Q: A tryptophan on one of the target's helices lies against the binder's tail, at a site otherwise rich in arginines and aspartates. The target is the bacterial ribonuclease VapC: MTLLDTHVILWWQAVDDRLSARARREIERAERILISPVSLWEIVLLVDKGRVRLDRDIFVWTQDFLAGERVELAELTPTAAVAAGLLPGLGFVGDPADAMLYATARERGVPLISKDTRIRSFAAARRDLRAIW

The starting design is an 87-residue minibinder: SVDFAKEFERIRKLIGKDIKEALREFKKLKREFMKEVREGKLSDEEIEKIQKGFKELAKEFMKQGDPFREVLRDPELRDGPLVFIAN

Predicted structure:
Amino acid sequence: MTLLDTHVILWWQAVDDRLSARARREIERAERILISPVSLWEIVLLVDKGRVRLDRDIFVWTQDFLAGERVELAELTPTAAVAAGLLPGLGFVGDPADAMLYATARERGVPLISKDTRIRSFAAARRDLRAIW
Amino acid sequence: SVDFAKEFERIRKLIGKDIKEALREFKKLKREFMKEVREGKLSDEEIEKIQKGFKELAKEFMKQGDPFREVLRDPELRDGPLVFIAN
Repeated sequence: MTLLDTHVILWWQAVDDRLSARARREIERAERILISPVSLWEIVLLVDKGRVRLDRDIFVWTQDFLAGERVELAELTPTAAVAAGLLPGLGFVGDPADAMLYATARERGVPLISKDTRIRSFAAARRDLRAIW
Repeated sequence: SVDFAKEFERIRKLIGKDIKEALREFKKLKREFMKEVREGKLSDEEIEKIQKGFKELAKEFMKQGDPFREVLRDPELRDGPLVFIAN
């Protein structure tokens, strides 16, 4: 199982060449692909800004995407939300969405696929999460 | 196995003739690509090259404007949700 960073979801779905070959392999070979509601919120913001176009209404797109093969929703739990709020005090420099994704992946005991070097550097220093790219 | 370069050219020509069929074939080719990656049949270089091909086709679809938007609303083409990234 693996959790996807928001831009990784988009590059995966669009078959965008910014997704590394390694990340593509990890996603396509994973038995389960975890998606956070936080990423769905971020995707809506990107659609609003004209950065992303979906082929259907956003609520319909969301339902159909989450019903996809091997796709599973990873809910933001109260424990993960609190843990995310504590990350800045430990030196985490990502935005709140990044912190919630990080805390969710750590709580689930799964890798996080992310290109963000700040996330990957923090994970390497903490040794509490495997960040893949 | 699938010749992705040949399929990209075929679909690109279809966009100008029958954009609904072109989109249907685009979705099929995406599924074939994902299957070949999962089965370990493609090198890193091949994956990168094929992803560039898909990105270029997506640009061609988006250039069509209203015909492309109308085809996206067709119930027969609603399987497999799509994302297109602006730039």

How do they meet?

A: The binder's second and third helices cover the target's Val15 to Glu28 stretch. Its tail passes target Trp61 and pairs as a strand alongside target Arg51 to Asp55. All structures and outcomes here are in silico predictions from a model, not measurements. Each variant carries substitutions in the binder and is compared with the parent, the best design so far.

Q: What does Arg38Lys + Leu82Val do?

A: Arg38 rests against target Glu28 and Arg70 and hydrogen-bonds to the Glu28 backbone, while Leu82 bonds through its backbone to target Asp55 and Trp61. Predicted affinity is far lower. The model cannot place this variant reliably, so contacts offer no explanation.

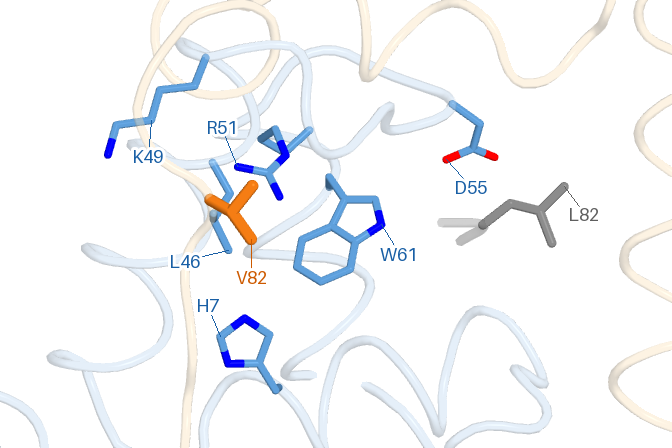
Leu82Val near target Asp55 and Trp61, with the old side chain gray, the new one orange and target residues blue. Throughout, dashed lines are the polar contacts of just the one model drawn; the text goes by what most predictions agree on, which may be fewer bonds.

Q: And Arg38Val + Leu77Arg?

A: Arg38 has that hold on target Glu28, and Leu77 only grazes target Arg56. The pair is predicted to be harmless, and the parent stays. Val38 still touches Glu28 without the hydrogen bond, which suggests that bond is dispensable. Arg77 sits near the like-charged Arg56.

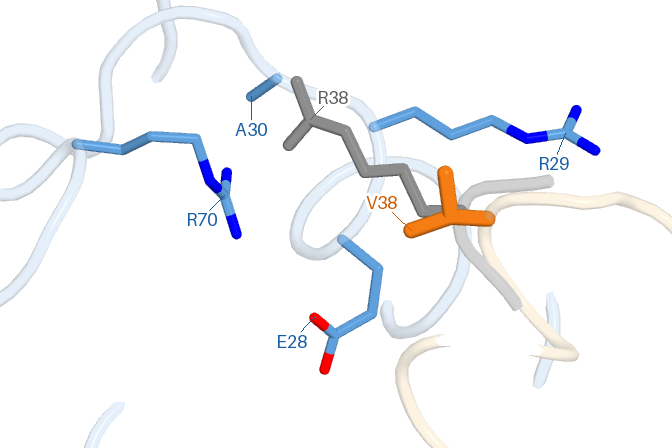
Arg38Val beside target Glu28 and Arg70.

Q: How about Arg38Phe + Pro81Asn?

A: Alongside the change at Arg38, this replaces a proline nestled against target Trp61, Asp64 and Phe65. The calculation strongly disfavors it, and no dependable pose emerges. A polar asparagine may suit that aromatic patch poorly, though Phe38 could also be responsible.

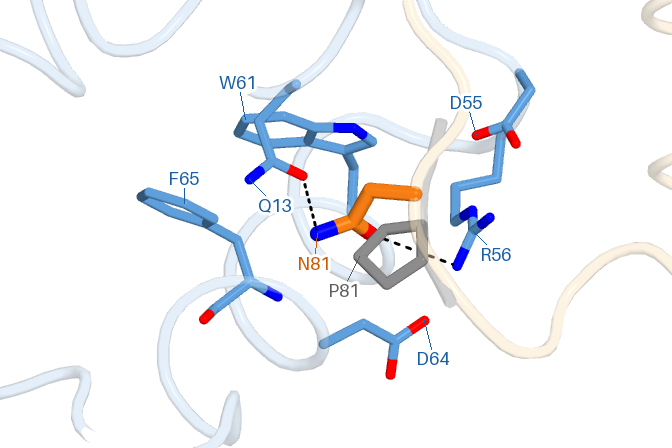
Pro81Asn by target Trp61, Asp64 and Phe65.

Q: What happens with Phe33Val + Leu72Ile?

A: Phe33, on the second helix, covers target Val15 and Arg24, and Leu72, on the fourth, touches target Asp55. The variant is much less likely to bind, by the model, and its placement is uncertain. Valine probably cannot fill the ring's space, and both new side chains are beta-branched, which helices tend to dislike.

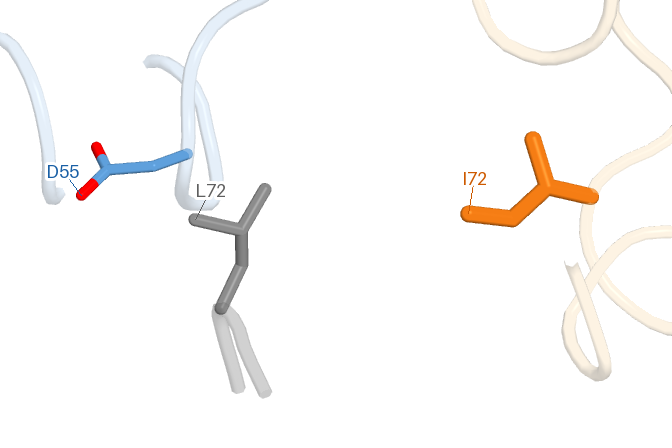
Leu72Ile near target Asp55.

Q: What of Leu82Arg + Ala86Met?

A: These flank the binder's strand, with Leu82 lying against target Asp55 and Ala86 pairing its backbone with target Arg51. The substitutions are expected to reduce affinity sharply. No clear pose results, but an extra arginine may be unwelcome along this arginine-rich edge.

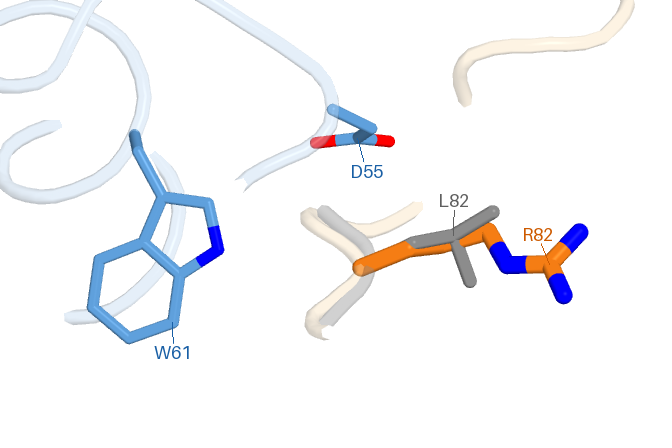
Leu82Arg beside target Asp55 and Trp61.

Q: And Lys52Asn + Leu77Trp?

A: Lys52, on the third helix, leans on target Asp17, while Leu77 is a loop residue at the fringe. Predicted affinity falls a long way, with no settled docking. Losing a positive charge near Asp17 or crowding the loop with tryptophan could each contribute.

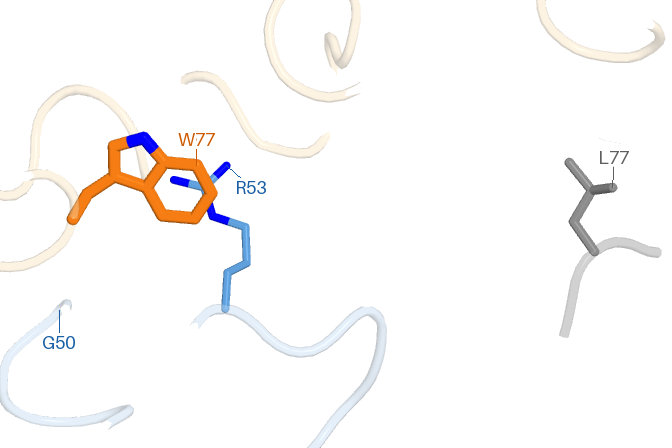
Leu77Trp with target Gly50 and Arg53.

Q: How does Lys27Glu + Met34His fare?

A: Lys27 is near the like-charged target Arg56, and Met34 lies against target Glu28. The pair is predicted to be harmful. His34 adds a hydrogen bond to Glu28, but Glu27 finds no lasting partner. Binder Lys30 also loses its bond to the target's Gln13 backbone, and binder Ile47 leaves target Arg24, so a shift in the helices may outweigh the gain.

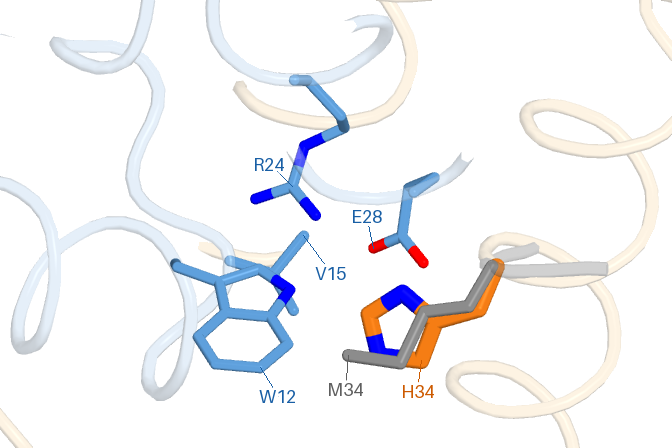
Met34His near target Arg24 and Glu28.

Q: What about Lys55Arg + Glu56Lys?

A: On the third helix, Lys55 forms salt bridges with target Asp16 and Asp17, while Glu56 has no steady contact. Predicted affinity is higher, and this variant becomes the parent. Arg55 bridges to Asp17, and Lys56 stays clear of the target. The contacts show no obvious gain, though a more positive helix plausibly suits the aspartates.

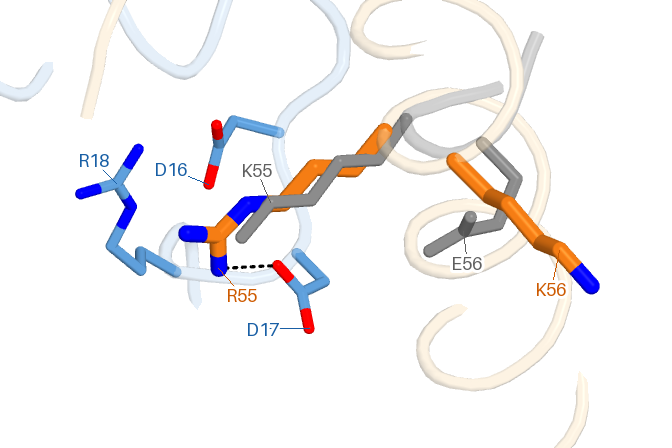
Lys55Arg and Glu56Lys with target Asp16, Asp17 and Arg18.

Q: What comes of Phe84Leu + Ala86Arg?

A: Phe84 and Ala86 pair their backbones with target Arg53 and Arg51, respectively. The variant is far less likely to bind, by the model, which finds no trustworthy pose. Arg86 could be repelled by those arginines, and leucine may support the strand less well than phenylalanine.

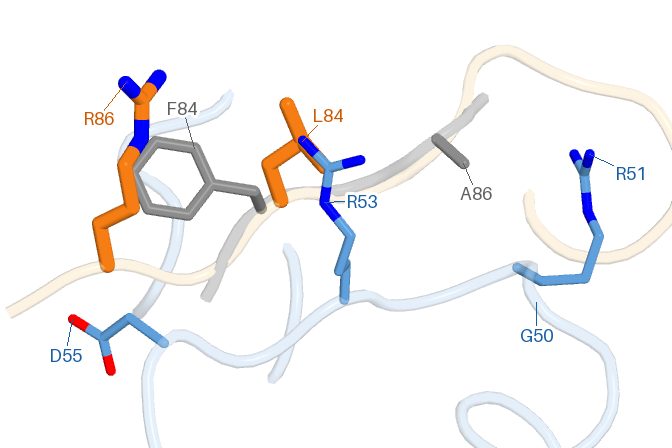
Phe84Leu and Ala86Arg along target Arg51 and Arg53.

Q: And Gln51Arg + Pro81Glu?

A: Binder Gln51 hydrogen-bonds to target Arg24 and the Leu19 backbone, and Pro81 sits on the aromatic patch at target Trp61. The pair is predicted to be very harmful, leaving the pose unresolved. Each plausibly introduces repulsion, with Arg51 of the binder near target Arg24 and Glu81 near target Asp64.

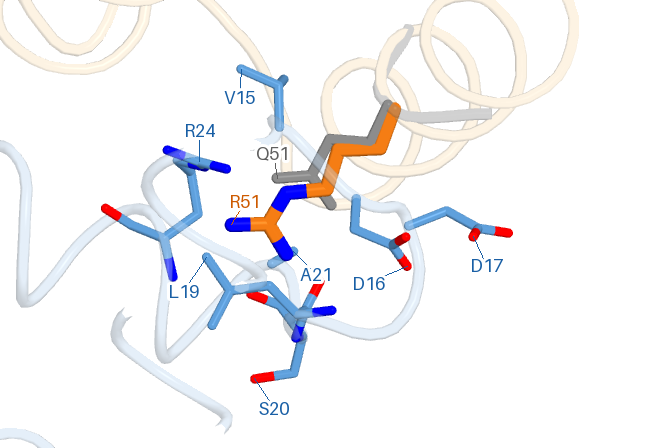
Gln51Arg among target Asp17, Leu19 and Arg24.

Q: How about Ile47Val + Leu82Glu?

A: Ile47 fits against target Ala21, Arg24 and Arg25, and Leu82 against target Asp55. This variant is heavily disfavored by the calculation and has no reliable placement. Glutamate beside Asp55 may be repelled, and valine may leave a gap between the helices.

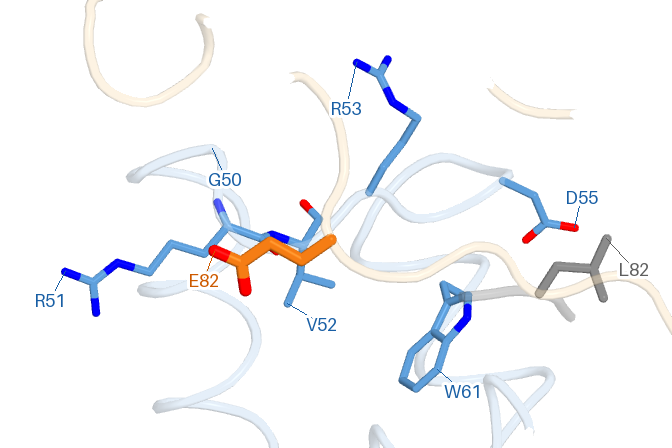
Leu82Glu near target Asp55 and Trp61.

Q: What does Phe54Leu + Ile85Val do?

A: Phe54 touches target Val15, while Ile85 reaches from the strand to target Leu10, Trp11, Ala14 and Asp16. Predicted affinity is much lower. Leu54 still meets Val15, but Val85 retains only Leu10. An underfilled hydrophobic pocket is the likeliest reason, although the lost ring may matter too.

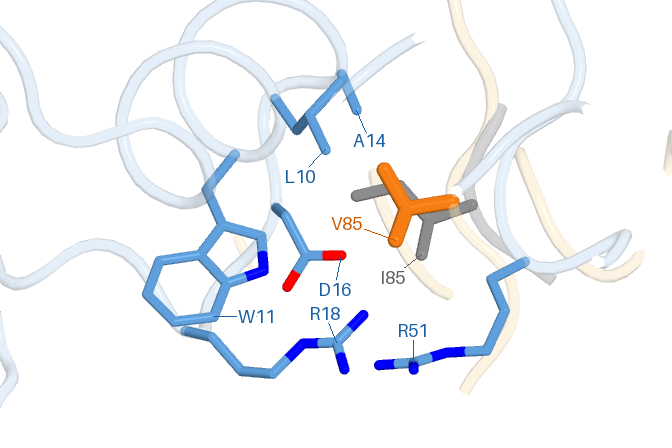
Ile85Val by target Leu10, Trp11, Ala14 and Asp16.

Q: And Arg38Phe + Glu48Asp?

A: Arg38 holds target Glu28, and Glu48 just brushes target Asp17 and Ala21. The pair is expected to reduce affinity greatly. Phe38 hardly reaches Glu28, and Asp48 only skims Asp17. Binder Met34 loses Glu28, and binder Phe33 and Val37 lose target Arg24, suggesting that the ring unseats the second helix.

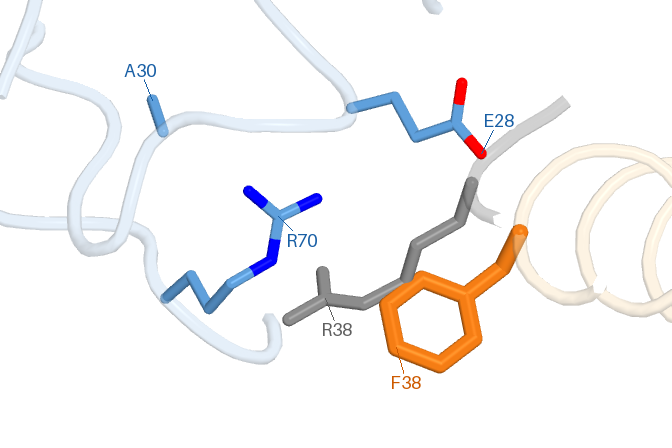
Arg38Phe near target Glu28 and Arg70.

Q: What happens with Arg69Glu + Ala86Leu?

A: Arg69, on the fourth helix, is close to the like-charged target Arg53, and Ala86 contacts only target Arg51. The calculation favors this variant, making it the parent. Leu86 keeps the backbone bond and spreads across target Arg51, Val52 and Arg53. Glu69 has no steady partner, but binder Met62 now meets Arg53. Broader packing and relief of repulsion may both help.

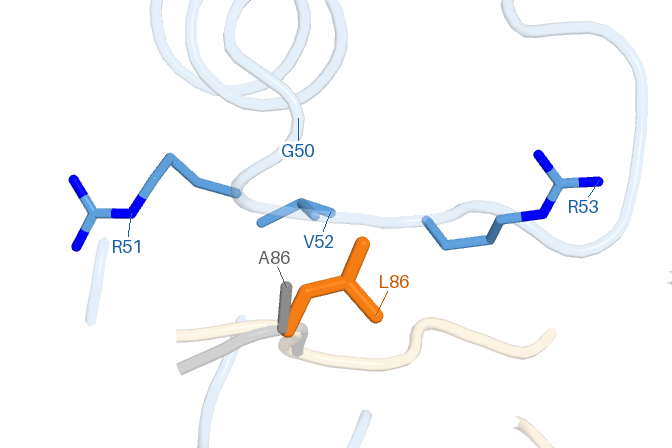
Ala86Leu against target Arg51, Val52 and Arg53.

Q: What of Leu82Val + Leu86Val?

A: Leu82 lies on target Asp55, and Leu86 spans target Arg51 to Arg53. Predicted affinity is lower. Both valines preserve the backbone bonds, and Val82 keeps its contact, but Val86 loses Val52 and Arg53. That suggests the reach of leucine at 86 is useful.

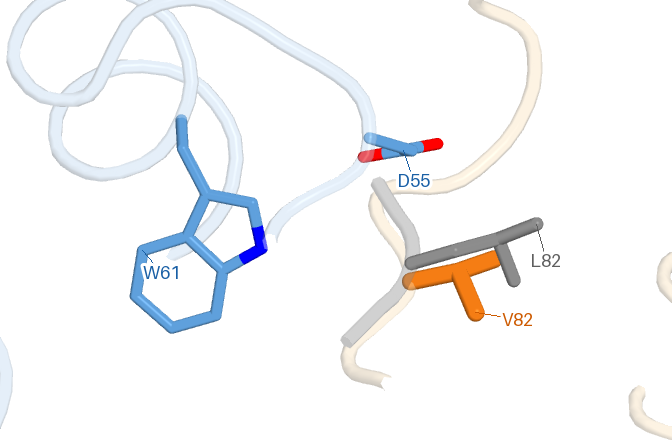
Leu82Val beside target Asp55 and Trp61.

Q: And Arg38Lys + Leu86Val?

A: In this parent, Arg38 rests on target Glu28, and Leu86 covers the target's strand edge. The variant is much less likely to bind, by the model, with no convincing pose. Both Lys38 variants lose their pose, whereas their partner valines together keep one. That casts suspicion on lysine, though contacts do not explain why it should differ so much from Val38.

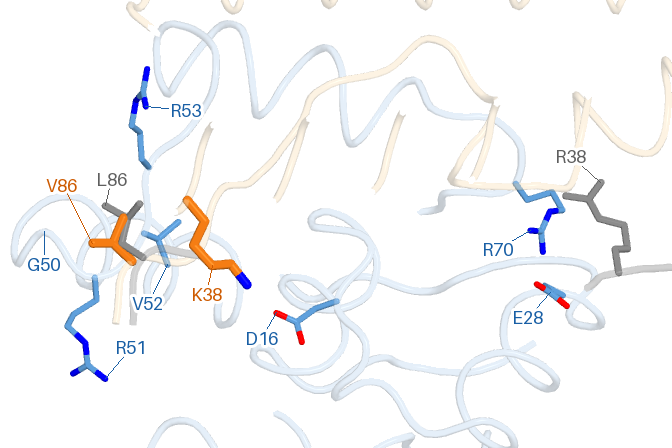
Leu86Val and Arg38Lys with target Arg51 to Arg53, Glu28 and Arg70.

Q: How does Arg78Asp + Phe84Tyr fare?

A: Arg78 bonds through its backbone to target Arg56, and Phe84 pairs with target Arg53. The substitutions are predicted to be harmful. Asp78 makes a salt bridge with Arg56, and Tyr84 keeps the pairing. However, binder Met62 leaves Arg53 and binder Leu42 loses its bond to target Arg25, losses that may outweigh the new bridge.

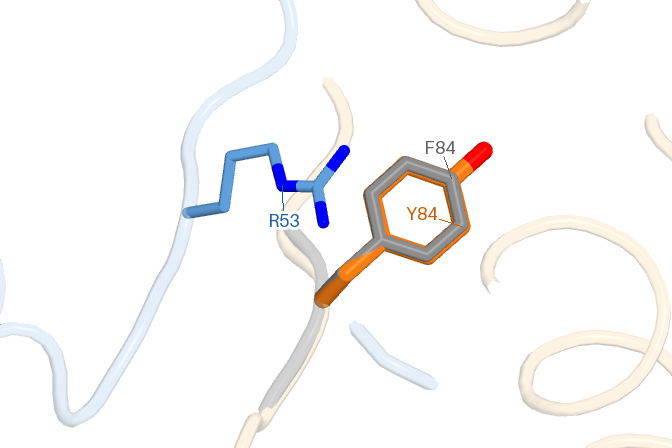
Phe84Tyr next to target Arg53.

Q: Which design comes out best?

A: It carries Lys55Arg + Glu56Lys + Arg69Glu + Ala86Leu. Its predicted affinity is far higher than the starting design's, and the model is confident of its interface. The sequence is: SVDFAKEFERIRKLIGKDIKEALREFKKLKREFMKEVREGKLSDEEIEKIQKGFRKLAKEFMKQGDPFEEVLRDPELRDGPLVFILN

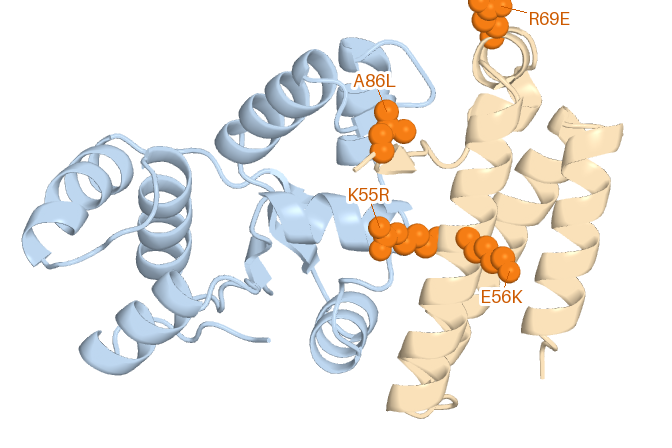
The whole final complex, with the target pale blue, the binder pale orange and side chains that differ from the start as orange spheres.

Q: What does this target want from a binder?

A: Substitutions come in pairs here, so single positions are judged by inference. The predictions favor a tail whose backbone pairs with target Arg51, Arg53 and Asp55 through binder positions 86, 84 and 82. They favor hydrophobic side chains along it: proline at 81 against target Trp61 and Phe65, leucine at 82, phenylalanine at 84, isoleucine at 85 filling the pocket by target Leu10 and Trp11, and leucine at 86.

On the binder's helices, they favor keeping Phe33 and Phe54 over target Val15, Ile47 against target Ala21, and a neutral, hydrogen-bonding Gln51 by target Arg24. Positive charge at 55 and 56 appears to suit the target's Asp16 and Asp17, while glutamate is preferred to arginine at 69, near target Arg53.

The calculation disfavors variants that shrink those hydrophobic side chains, put charge at 81 or 82, place arginine at 86, or use lysine or phenylalanine at 38. A new hydrogen bond or salt bridge is not expected to enhance affinity when established contacts slip elsewhere.